# Antibody Fv variants against redox-active disulfide protein 2

The target was redox-active disulfide protein 2 from Eubacteriales, possibly a single domain of it.

Target sequence: MNIKILGMGCANCKKLYQSAEEAVKELNTDANIEKVEDIQKIMEYGVMRTPAIVINEKVKAFGRVPSKDEIKEYIKEEN

Starting Fv, numbered sequentially along each chain: VH: QVQLQQSGAEVMKPGASVKISCKGTGYSVKDSYMEWVKQRPGHGLERIGEITIEYNSPNYNEKFRGKATFTADKSSKTAYMQLSSLTSEDSAVYYCARNDKYLGIMDYWGQGTSVTVSS VL: DVLMTQTPLSLPVSLGDQASISCRSSQSLLYLGGINLLEWYLQKPGQSPKLLIYKASNRASGVPDRFSGSGSGTDFTLKISRVEAEDLGVYYCFQNFLDSFTFGGGTKLEIK

Predicted starting complex, target first:
């Protein structure tokens, strides 16, 4: 499972990354979490706003910071 | 007929807090952000941040983190902004504006709420 | 942050003149599909701002066709072909690119 956090290093991007780490740890799932900070690569996902969370190449949310529980549900949707 | 109705003018003392409301009608909160914008006399427009009313999920301009706090009530389609530790620099007109999540445009604006901080 | 620079700061005109307002961004606003994420707003005296133009060149609903937006990347222009009294006020450009949302400093359109 590949989790990507799209954003250019803002405070909300860091918060989303941390929440994704906590969600993966609490679910004890085998997932890789990657930051995508290159604007051109971010645009390839078609999001209008950052931060965004992408799991297995599917955009789960953008333009807000989902709660840890929401991220757990996104992870479960991909299992 | 999207309409955004803001709460009335406030006259406050330095150091106090104020809470401004913005009630929306005629649109779905599901695909919208509520933006907050500041305008001081003789200054231009300055974005404070936004909240997703559906999720009660704020996103602040870093300049205003700690000064402004956003909350929302989904059932009444109302967004709130609280300003803390008021100073004379907080004297301004504050606007709410609906931003379409996918188009990214502020197509509907509230009438503005004047906040005056006087000693 | 993306800086938005508007020129001129004040633009005195006679009714019926053409007016031209410039907005320059510190980084490209060009998004997928050739779309520029640049908006123009007009704030008339005593009123809330009103959307005029979005995606650099699309007129918002109810905006007369004497308003036109152009430009791409970092340089954008708003033109008013024949200024009317209702067009007076302060014009703001605004960018809304991913995680940055900034207004230009404004251009006041006023009668000579």
């Amino acid at each position: 499972m590949n989790i990507k956090i799209l954003g250019m290093g803002c405070a909300n991007c860091k918060k989303l990354y941390q929440s994704a780490e906590e969600a993966v740890k609490e679910l004890n799932t085998d997932a890789n979490i990657e930051k995508v900070e290159d604007i051109q690569k971010i645009m390839e996902y078609g999001v209008m706003r950052t931060p965004a969370i992408v799991i297995n190449e599917k955009v789960k949310a953008f333009g807000r910071v989902p709660s840890k529980d929401e991220i757990k549900e996104y992870i479960k949707e991909e299992n | 007929q999207v309409q955004l109705q803001q709460s009335g003018a406030e006259v406050m003392k330095p150091g106090a807090s104020v809470k401004i409301s913005c009630k929306g009608t005629g649109y779905s909160v599901k695909d919208s952000y509520m933006e907050w914008v500041k305008q001081r006399p003789g200054h231009g427009l300055e974005r404070i941040g936004e909240i997703t009313i559906e999720y009660n999920s704020p996103n602040y301009n870093e300049k205003f983190r700690g000064k402004a706090t956003f909350t929302a009530d989904k059932s009444s389609k109302t967004a709130y902004m609280q300003l803390s530790s008021l100073t004379s620099e907080d004297s301004a007109v504050y606007y709410c504006a609906r931003n379409d999540k996918y188009l990214g445009i502020m197509d509907y604006w509230g009438q503005g709420t004047s906040v005056t901080v006087s000693s | 942050d993306v800086l938005m620079t508007q020129t001129p700061l004040s633009l005195p005109v006679s009714l019926g003149d053409q007016a031209s307002i410039s907005c320059r961004s510190s980084q490209s606003l060009l998004y997928l599909g050739g779309i520029n994420l640049l908006e123009w707003y007009l704030q008339k005296p005593g009123q809330s701002p009103k959307l005029l133009i979005y995606k650099a060149s699309n007129r918002a609903s109810g905006v007369p066709d004497r308003f036109s937006g152009s430009g791409s990347g970092t340089d954008f222009t708003l033109k008013i072909s024949r200024v009317e009294a209702e067009d007076l006020g302060v014009y703001y450009c605004f960018q809304n690119f991913l995680d940055s949302f900034t207004f230009g400093g404004g251009t006041k359109l006023e009668i000579k």

All structures and effects on binding were computed by prediction, and none was measured in the laboratory.

## 1. VH S57G and VL F97H

The binder with VH S57G and VL F97H was a weaker predicted hit than the starting design, which remained the incumbent. VH S57 in CDR-H2 had grazed target R64 and V65, while VL F97 in CDR-L3 had rested against target I39 and M43. The variant could not be placed reliably, perhaps partly because polar histidine suited that nonpolar patch less well.

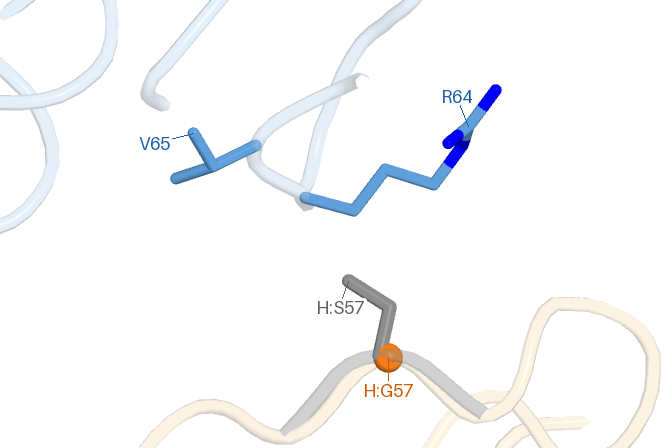
VH S57G overlaid on the earlier pose near target R64 and V65, with the old side chain gray, the new orange and target residues blue. Each close-up shows one of several predicted models, with close polar atoms joined by dashes; a bond that most other predictions lack is treated as absent in the text.

## 2. VL Y31E and VL N96R

When VL Y31E and VL N96R were modeled, the complex was greatly destabilized. VL Y31 in CDR-L1 had covered target M43 and M48 and hydrogen-bonded to the V47 backbone, whereas VL N96 in CDR-L3 had lacked a steady contact. No dependable structure emerged, but a carboxylate would plausibly be a poor neighbor for two methionines.

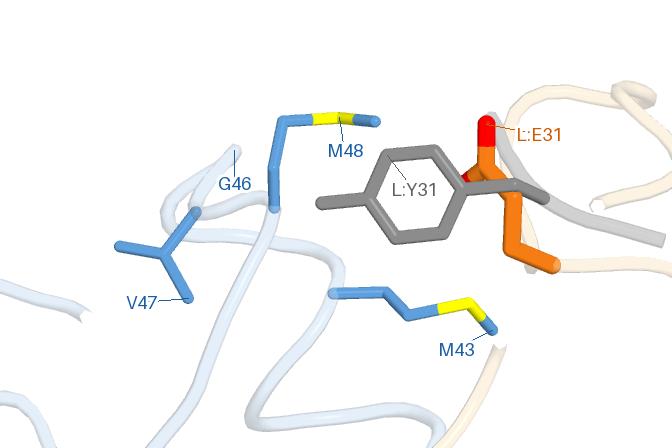
VL Y31E overlaid on the earlier pose near target M43, G46, V47 and M48.

## 3. VH E50W and VL Y31F

For the variant with VH E50W and VL Y31F, predicted binding strength grew, and it became the incumbent. VL F31 gave up the tyrosine's hydrogen bond but lay against target M43, G46, V47 and M48, a surface apparently suited to a nonpolar ring. In CDR-H2, VH W50 traded a salt bridge with target R49 for contact with R64, and VH E35 also lost its bridge to R49. Neither replacement could be credited alone.

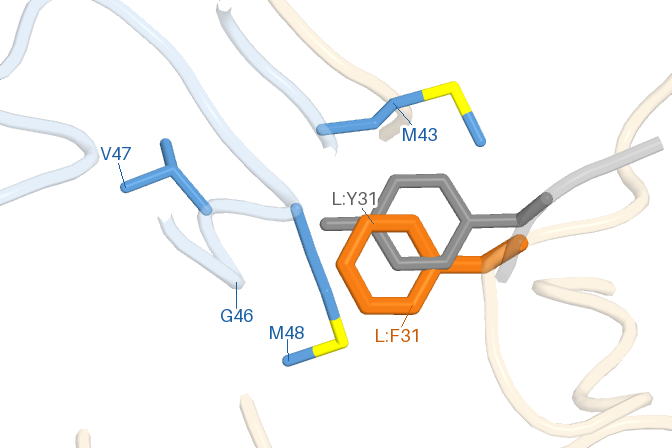
VL Y31F beside target M43, G46, V47 and M48.

## 4. VH K101L and VL L98F

The binder with VH K101L and VL L98F was a much weaker predicted hit than the incumbent. VH K101 in CDR-H3 had only brushed target F62, but VL L98 in CDR-L3 had contacted target I39 and T50 and formed backbone hydrogen bonds with M48 and T50. The variant's position was uncertain; a ring may have fitted this close-set site poorly.

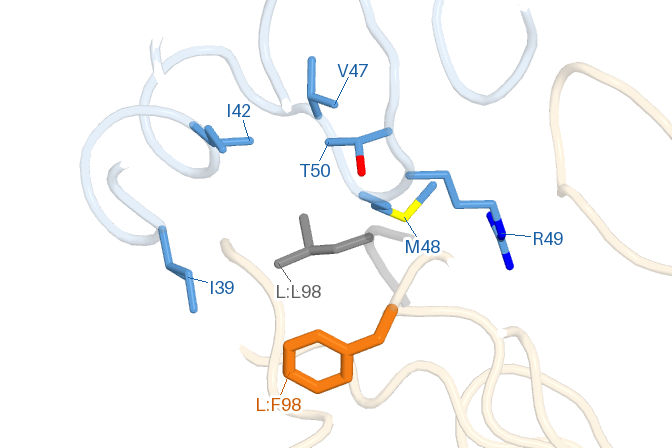
VL L98F overlaid on the earlier pose near target I39, I42 and V47 to T50.

## 5. VL L32I and VL L98F

Modeling VL L32I with VL L98F greatly destabilized the complex. VL L32 in CDR-L1 had leaned on target M43, and again no credible binding mode was found. The repeated loss cast suspicion on VL L98F, although it was never tested alone.

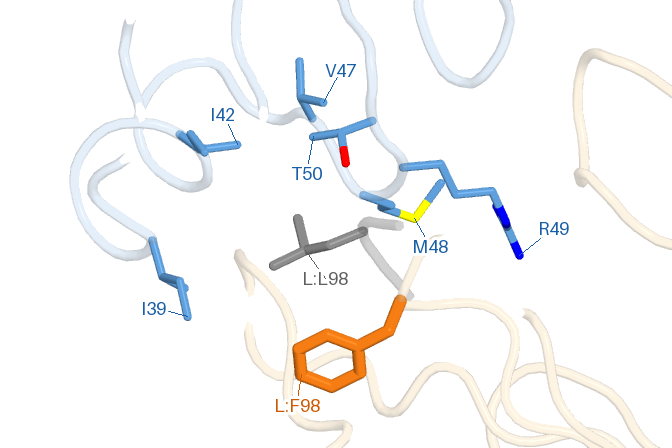
VL L98F superimposed on the earlier pose beside target I39, I42 and V47 to T50.

## 6. VL L32F and VL N96D

With VL L32F and VL N96D, predicted binding strength shrank sharply. VL F32 kept the contact with target M43, and VL D96 formed a salt bridge with target R49, which the asparagine had touched and hydrogen-bonded through its backbone. However, VH N59 and VH Y60 lost hydrogen bonds to target V65 and N12, and VL L98 left target I39. The new charge pair apparently did not compensate.

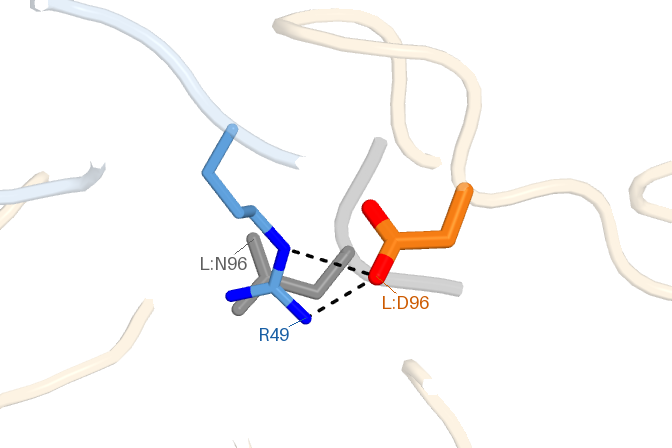
VL N96D beside target R49.

## 7. VH Y33D and VH S57R

The binder with VH Y33D and VH S57R was a far weaker predicted hit, with no trustworthy placement. VH Y33 in CDR-H1 had lain against target R64 and hydrogen-bonded to the F62 backbone, while VH S57 had bonded to the target V65 backbone. Aspartate probably lacked the tyrosine's reach, and arginine may have been repelled by nearby basic target residues.

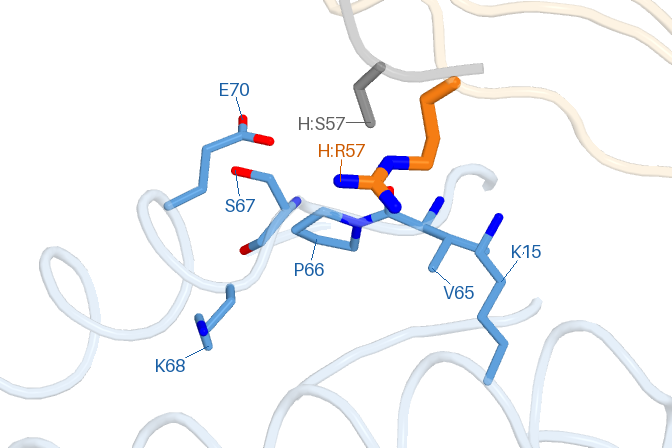
VH S57R with target K15, V65 to K68 and E70.

## 8. VL L98V and VL D99E

When VL L98V and VL D99E were modeled, the complex was strongly destabilized. Both original CDR-L3 residues had hydrogen-bonded through their backbones to target T50, and VL D99 had also met target M8 and C10. The variant could not be positioned with confidence, suggesting that this stretch was sensitive even to conservative changes in shape.

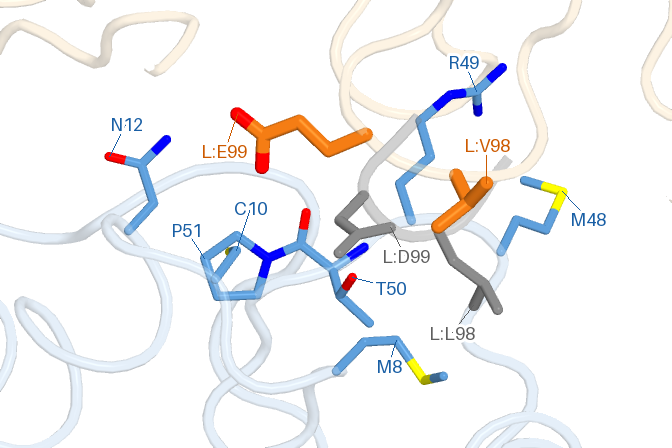
VL L98V and VL D99E overlaid on the earlier pose near target M8, C10, N12 and M48 to P51.

## 9. VH S57Q and VH G104N

For the variant with VH S57Q and VH G104N, computed binding strength increased, and both replacements entered the incumbent. VH Q57 retained the hydrogen bond to the target V65 backbone and also rested against that residue. In CDR-H3, VH N104 contacted target M48 and hydrogen-bonded to R49, where glycine had offered only its backbone.

The pose shifted: VH Y33 and VH W50 now met target R49, and VH E35 regained its salt bridge, while some contacts with target R64, V65 and E70 disappeared. Closer enclosure of R49 may have explained the gain.

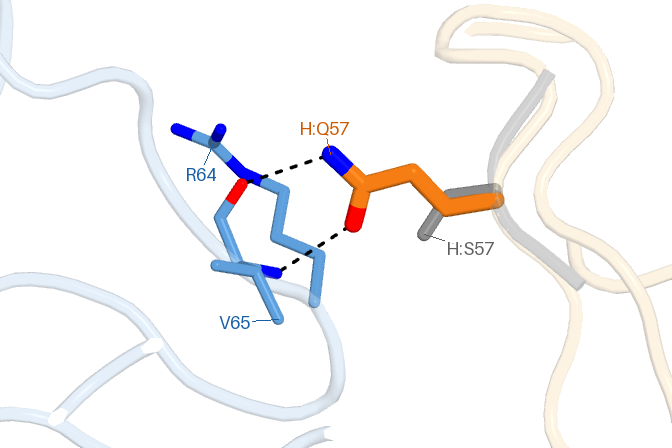
VH S57Q near target R64 and V65, with the old binder laid onto the new pose.

## 10. VH Y55Q and VH K101L

The binder with VH Y55Q and VH K101L was a weaker predicted hit than the incumbent. VH Q55 in CDR-H2 still met target R64, VH L101 still met target F62, and VH Y33 gained a hydrogen bond to the target G63 backbone. These contacts did not explain the decline.

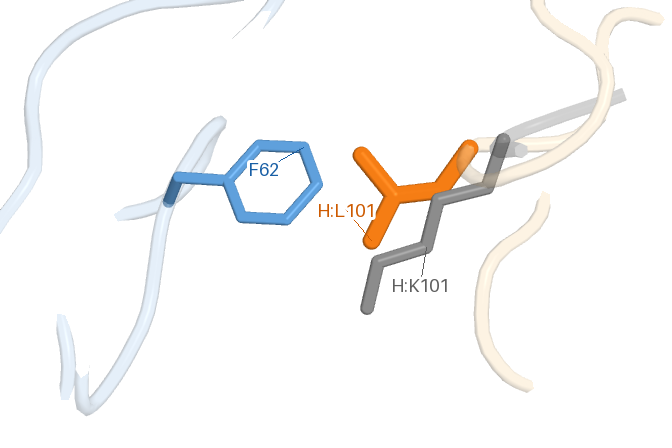
VH K101L beside target F62.

## 11. VH Y33F and VH W50E

Introducing VH Y33F and VH W50E destabilized the modeled complex. VH E50 restored a salt bridge in place of the tryptophan's contact with target R49, and VH F33 touched target G63 as well as R49, but VL L98 lost target M48. Removing the tyrosine hydroxyl, a potential partner for the target backbone, may have been costly.

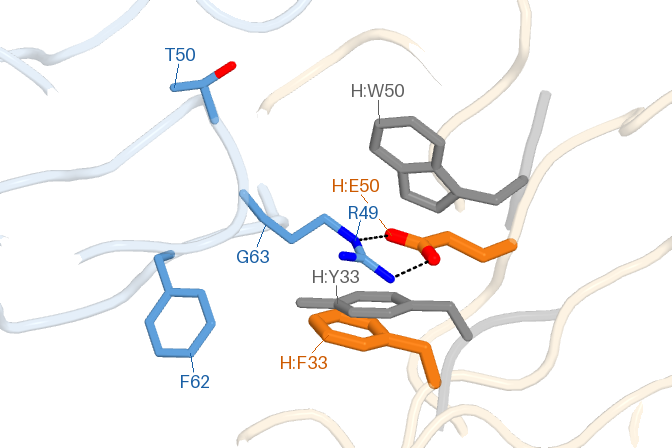
VH Y33F and VH W50E near target R49, T50, F62 and G63.

## 12. VH Y33G and VL F101Y

With VH Y33G and VL F101Y, predicted binding strength fell. Glycine made no lasting contact where the tyrosine had flanked target R49, and VL Y101 in CDR-L3 only skimmed that arginine, against which the phenylalanine had rested. New contacts of VH W50 with target G63 and VL F97 with target I39 seemed insufficient to offset this.

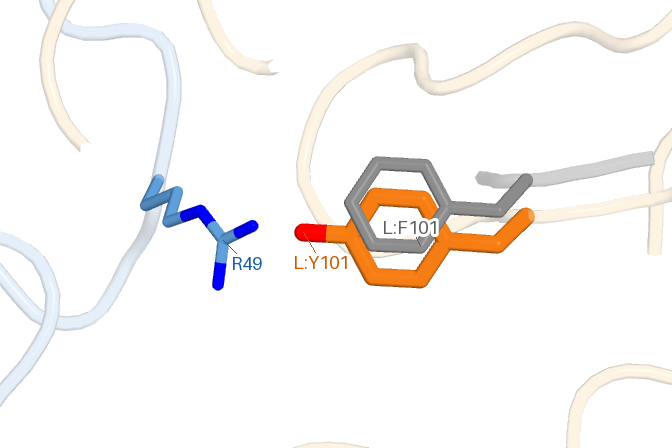
VL F101Y beside target R49.

## 13. VL D99N and VL F101Y

The binder with VL D99N and VL F101Y was a predicted hit comparable to the incumbent, which was retained. VL N99 preserved both hydrogen bonds to target T50 and also touched R49, suggesting that the negative charge was dispensable. VL Y101 now lay against target R49 and hydrogen-bonded to it, while VL L98 lost target M48. This tolerance pointed to VH Y33G as the likelier cause of the preceding decline.

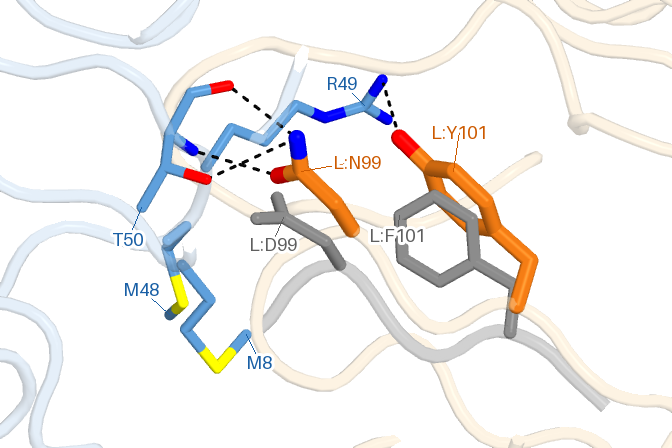
VL D99N and VL F101Y near target M8, M48, R49 and T50.

## 14. VH Q57I and VL F31Y

When VH Q57I and VL F31Y were modeled, the complex was markedly destabilized. VH I57 still touched target V65 but could not hydrogen-bond to its backbone. VL Y31 kept the contacts with target M43, G46 and M48 and recovered its bond to the V47 backbone. The bond to V65 may have mattered more, though the two effects were not separated.

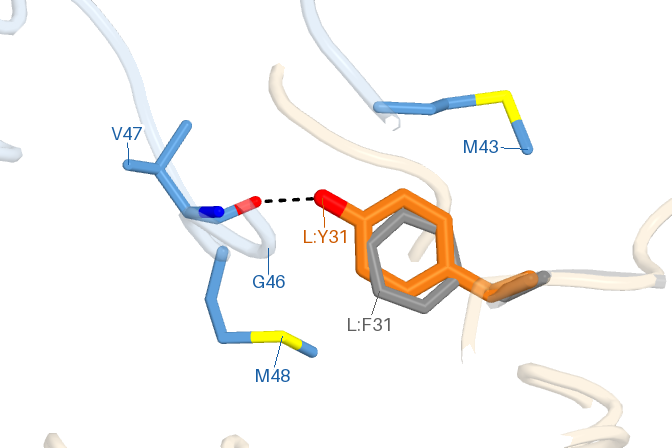
VL F31Y beside target M43, G46, V47 and M48.

## 15. VH Y33G and VH W50L

For the variant with VH Y33G and VH W50L, predicted binding strength dropped steeply. Both rings had bordered target R49; glycine now made no steady contact and leucine only a marginal one, probably leaving the arginine poorly enclosed. VH K101 also came near the like-charged target R64, and VL L98 lost target M48.

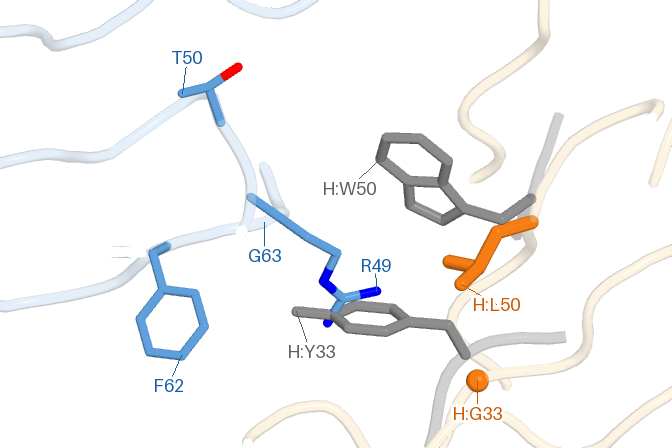
VH W50L and VH Y33G near target R49, T50, F62 and G63.

## 16. VH Q57D and VH N99M

The binder with VH Q57D and VH N99M was a weaker predicted hit. VH D57 kept the hydrogen bond to the target V65 backbone but leaned on R64 rather than V65. VH M99 in CDR-H3 met target R49 more fully than the asparagine had. The contacts offered no clear reason for the loss.

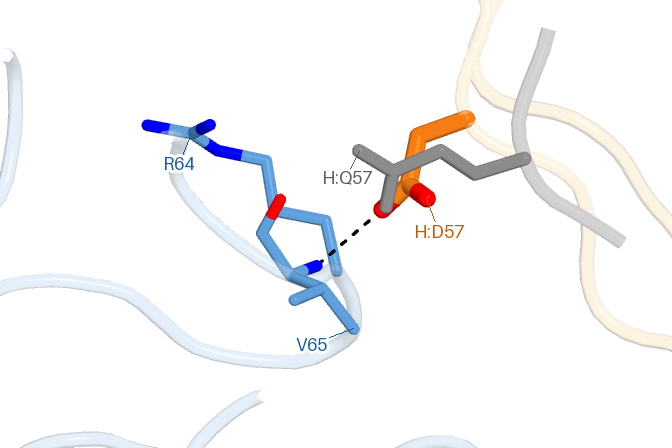
VH Q57D beside target R64 and V65.

## 17. VH W50E and VL L32I

When VH W50E and VL L32I were modeled, the complex was stabilized, and the variant became the incumbent. VH E50 again bridged target R49, and VL I32 settled against target M43 and G46, which leucine had scarcely reached. VH Y33 and VH K101 gained hydrogen bonds to the target backbone at G63 and F62, respectively. Each replacement had earlier appeared in a losing pair, so its value probably depended on context, such as the retention of VH Y33 and VL L98.

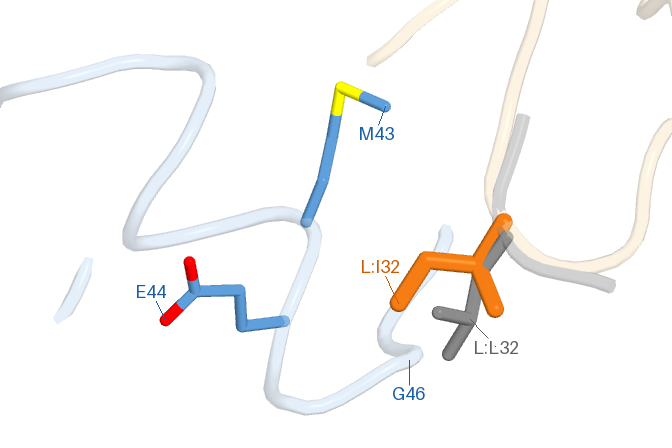
VL L32I beside target M43, E44 and G46.

## Final design and the target's preferences

The best design overall was variant 17: VH: QVQLQQSGAEVMKPGASVKISCKGTGYSVKDSYMEWVKQRPGHGLERIGEITIEYNQPNYNEKFRGKATFTADKSSKTAYMQLSSLTSEDSAVYYCARNDKYLNIMDYWGQGTSVTVSS VL: DVLMTQTPLSLPVSLGDQASISCRSSQSLLFIGGINLLEWYLQKPGQSPKLLIYKASNRASGVPDRFSGSGSGTDFTLKISRVEAEDLGVYYCFQNFLDSFTFGGGTKLEIK

It differed from the start by VH S57Q, VH G104N, VL Y31F and VL L32I. Its predicted binding was far better, although confidence in the interface was only moderate.

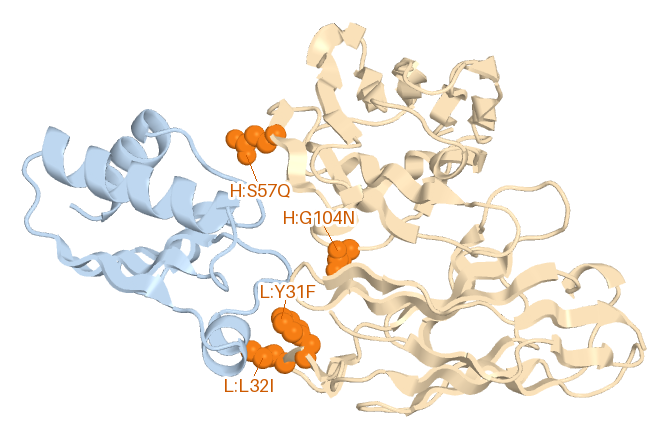
The final complex, with the target pale blue, the binder pale orange and side chains that differ from the start as orange spheres.

The predictions favored surrounding target R49 with carboxylates at VH E35 and VH E50, rings at VH Y33 and VL F101, and an amide at VH N104. For the nonpolar target patch of I42, M43, G46 and M48, they favored hydrophobic side chains: VL F31, VL I32, VL F97 and VL L98. Target T50 suited a short hydrogen-bonding residue at VL 99, and the V65 backbone suited glutamine at VH 57. VH Y55 against target R64, and VH K101 and VH Y102 against target F62, completed the interface.

Because replacements always came in pairs, the cautions were tentative. The predictions disfavored replacing VH Y33 or VL L98, placing a charge at VL 31 or VL 96, and using leucine at VH 50 or VH 101.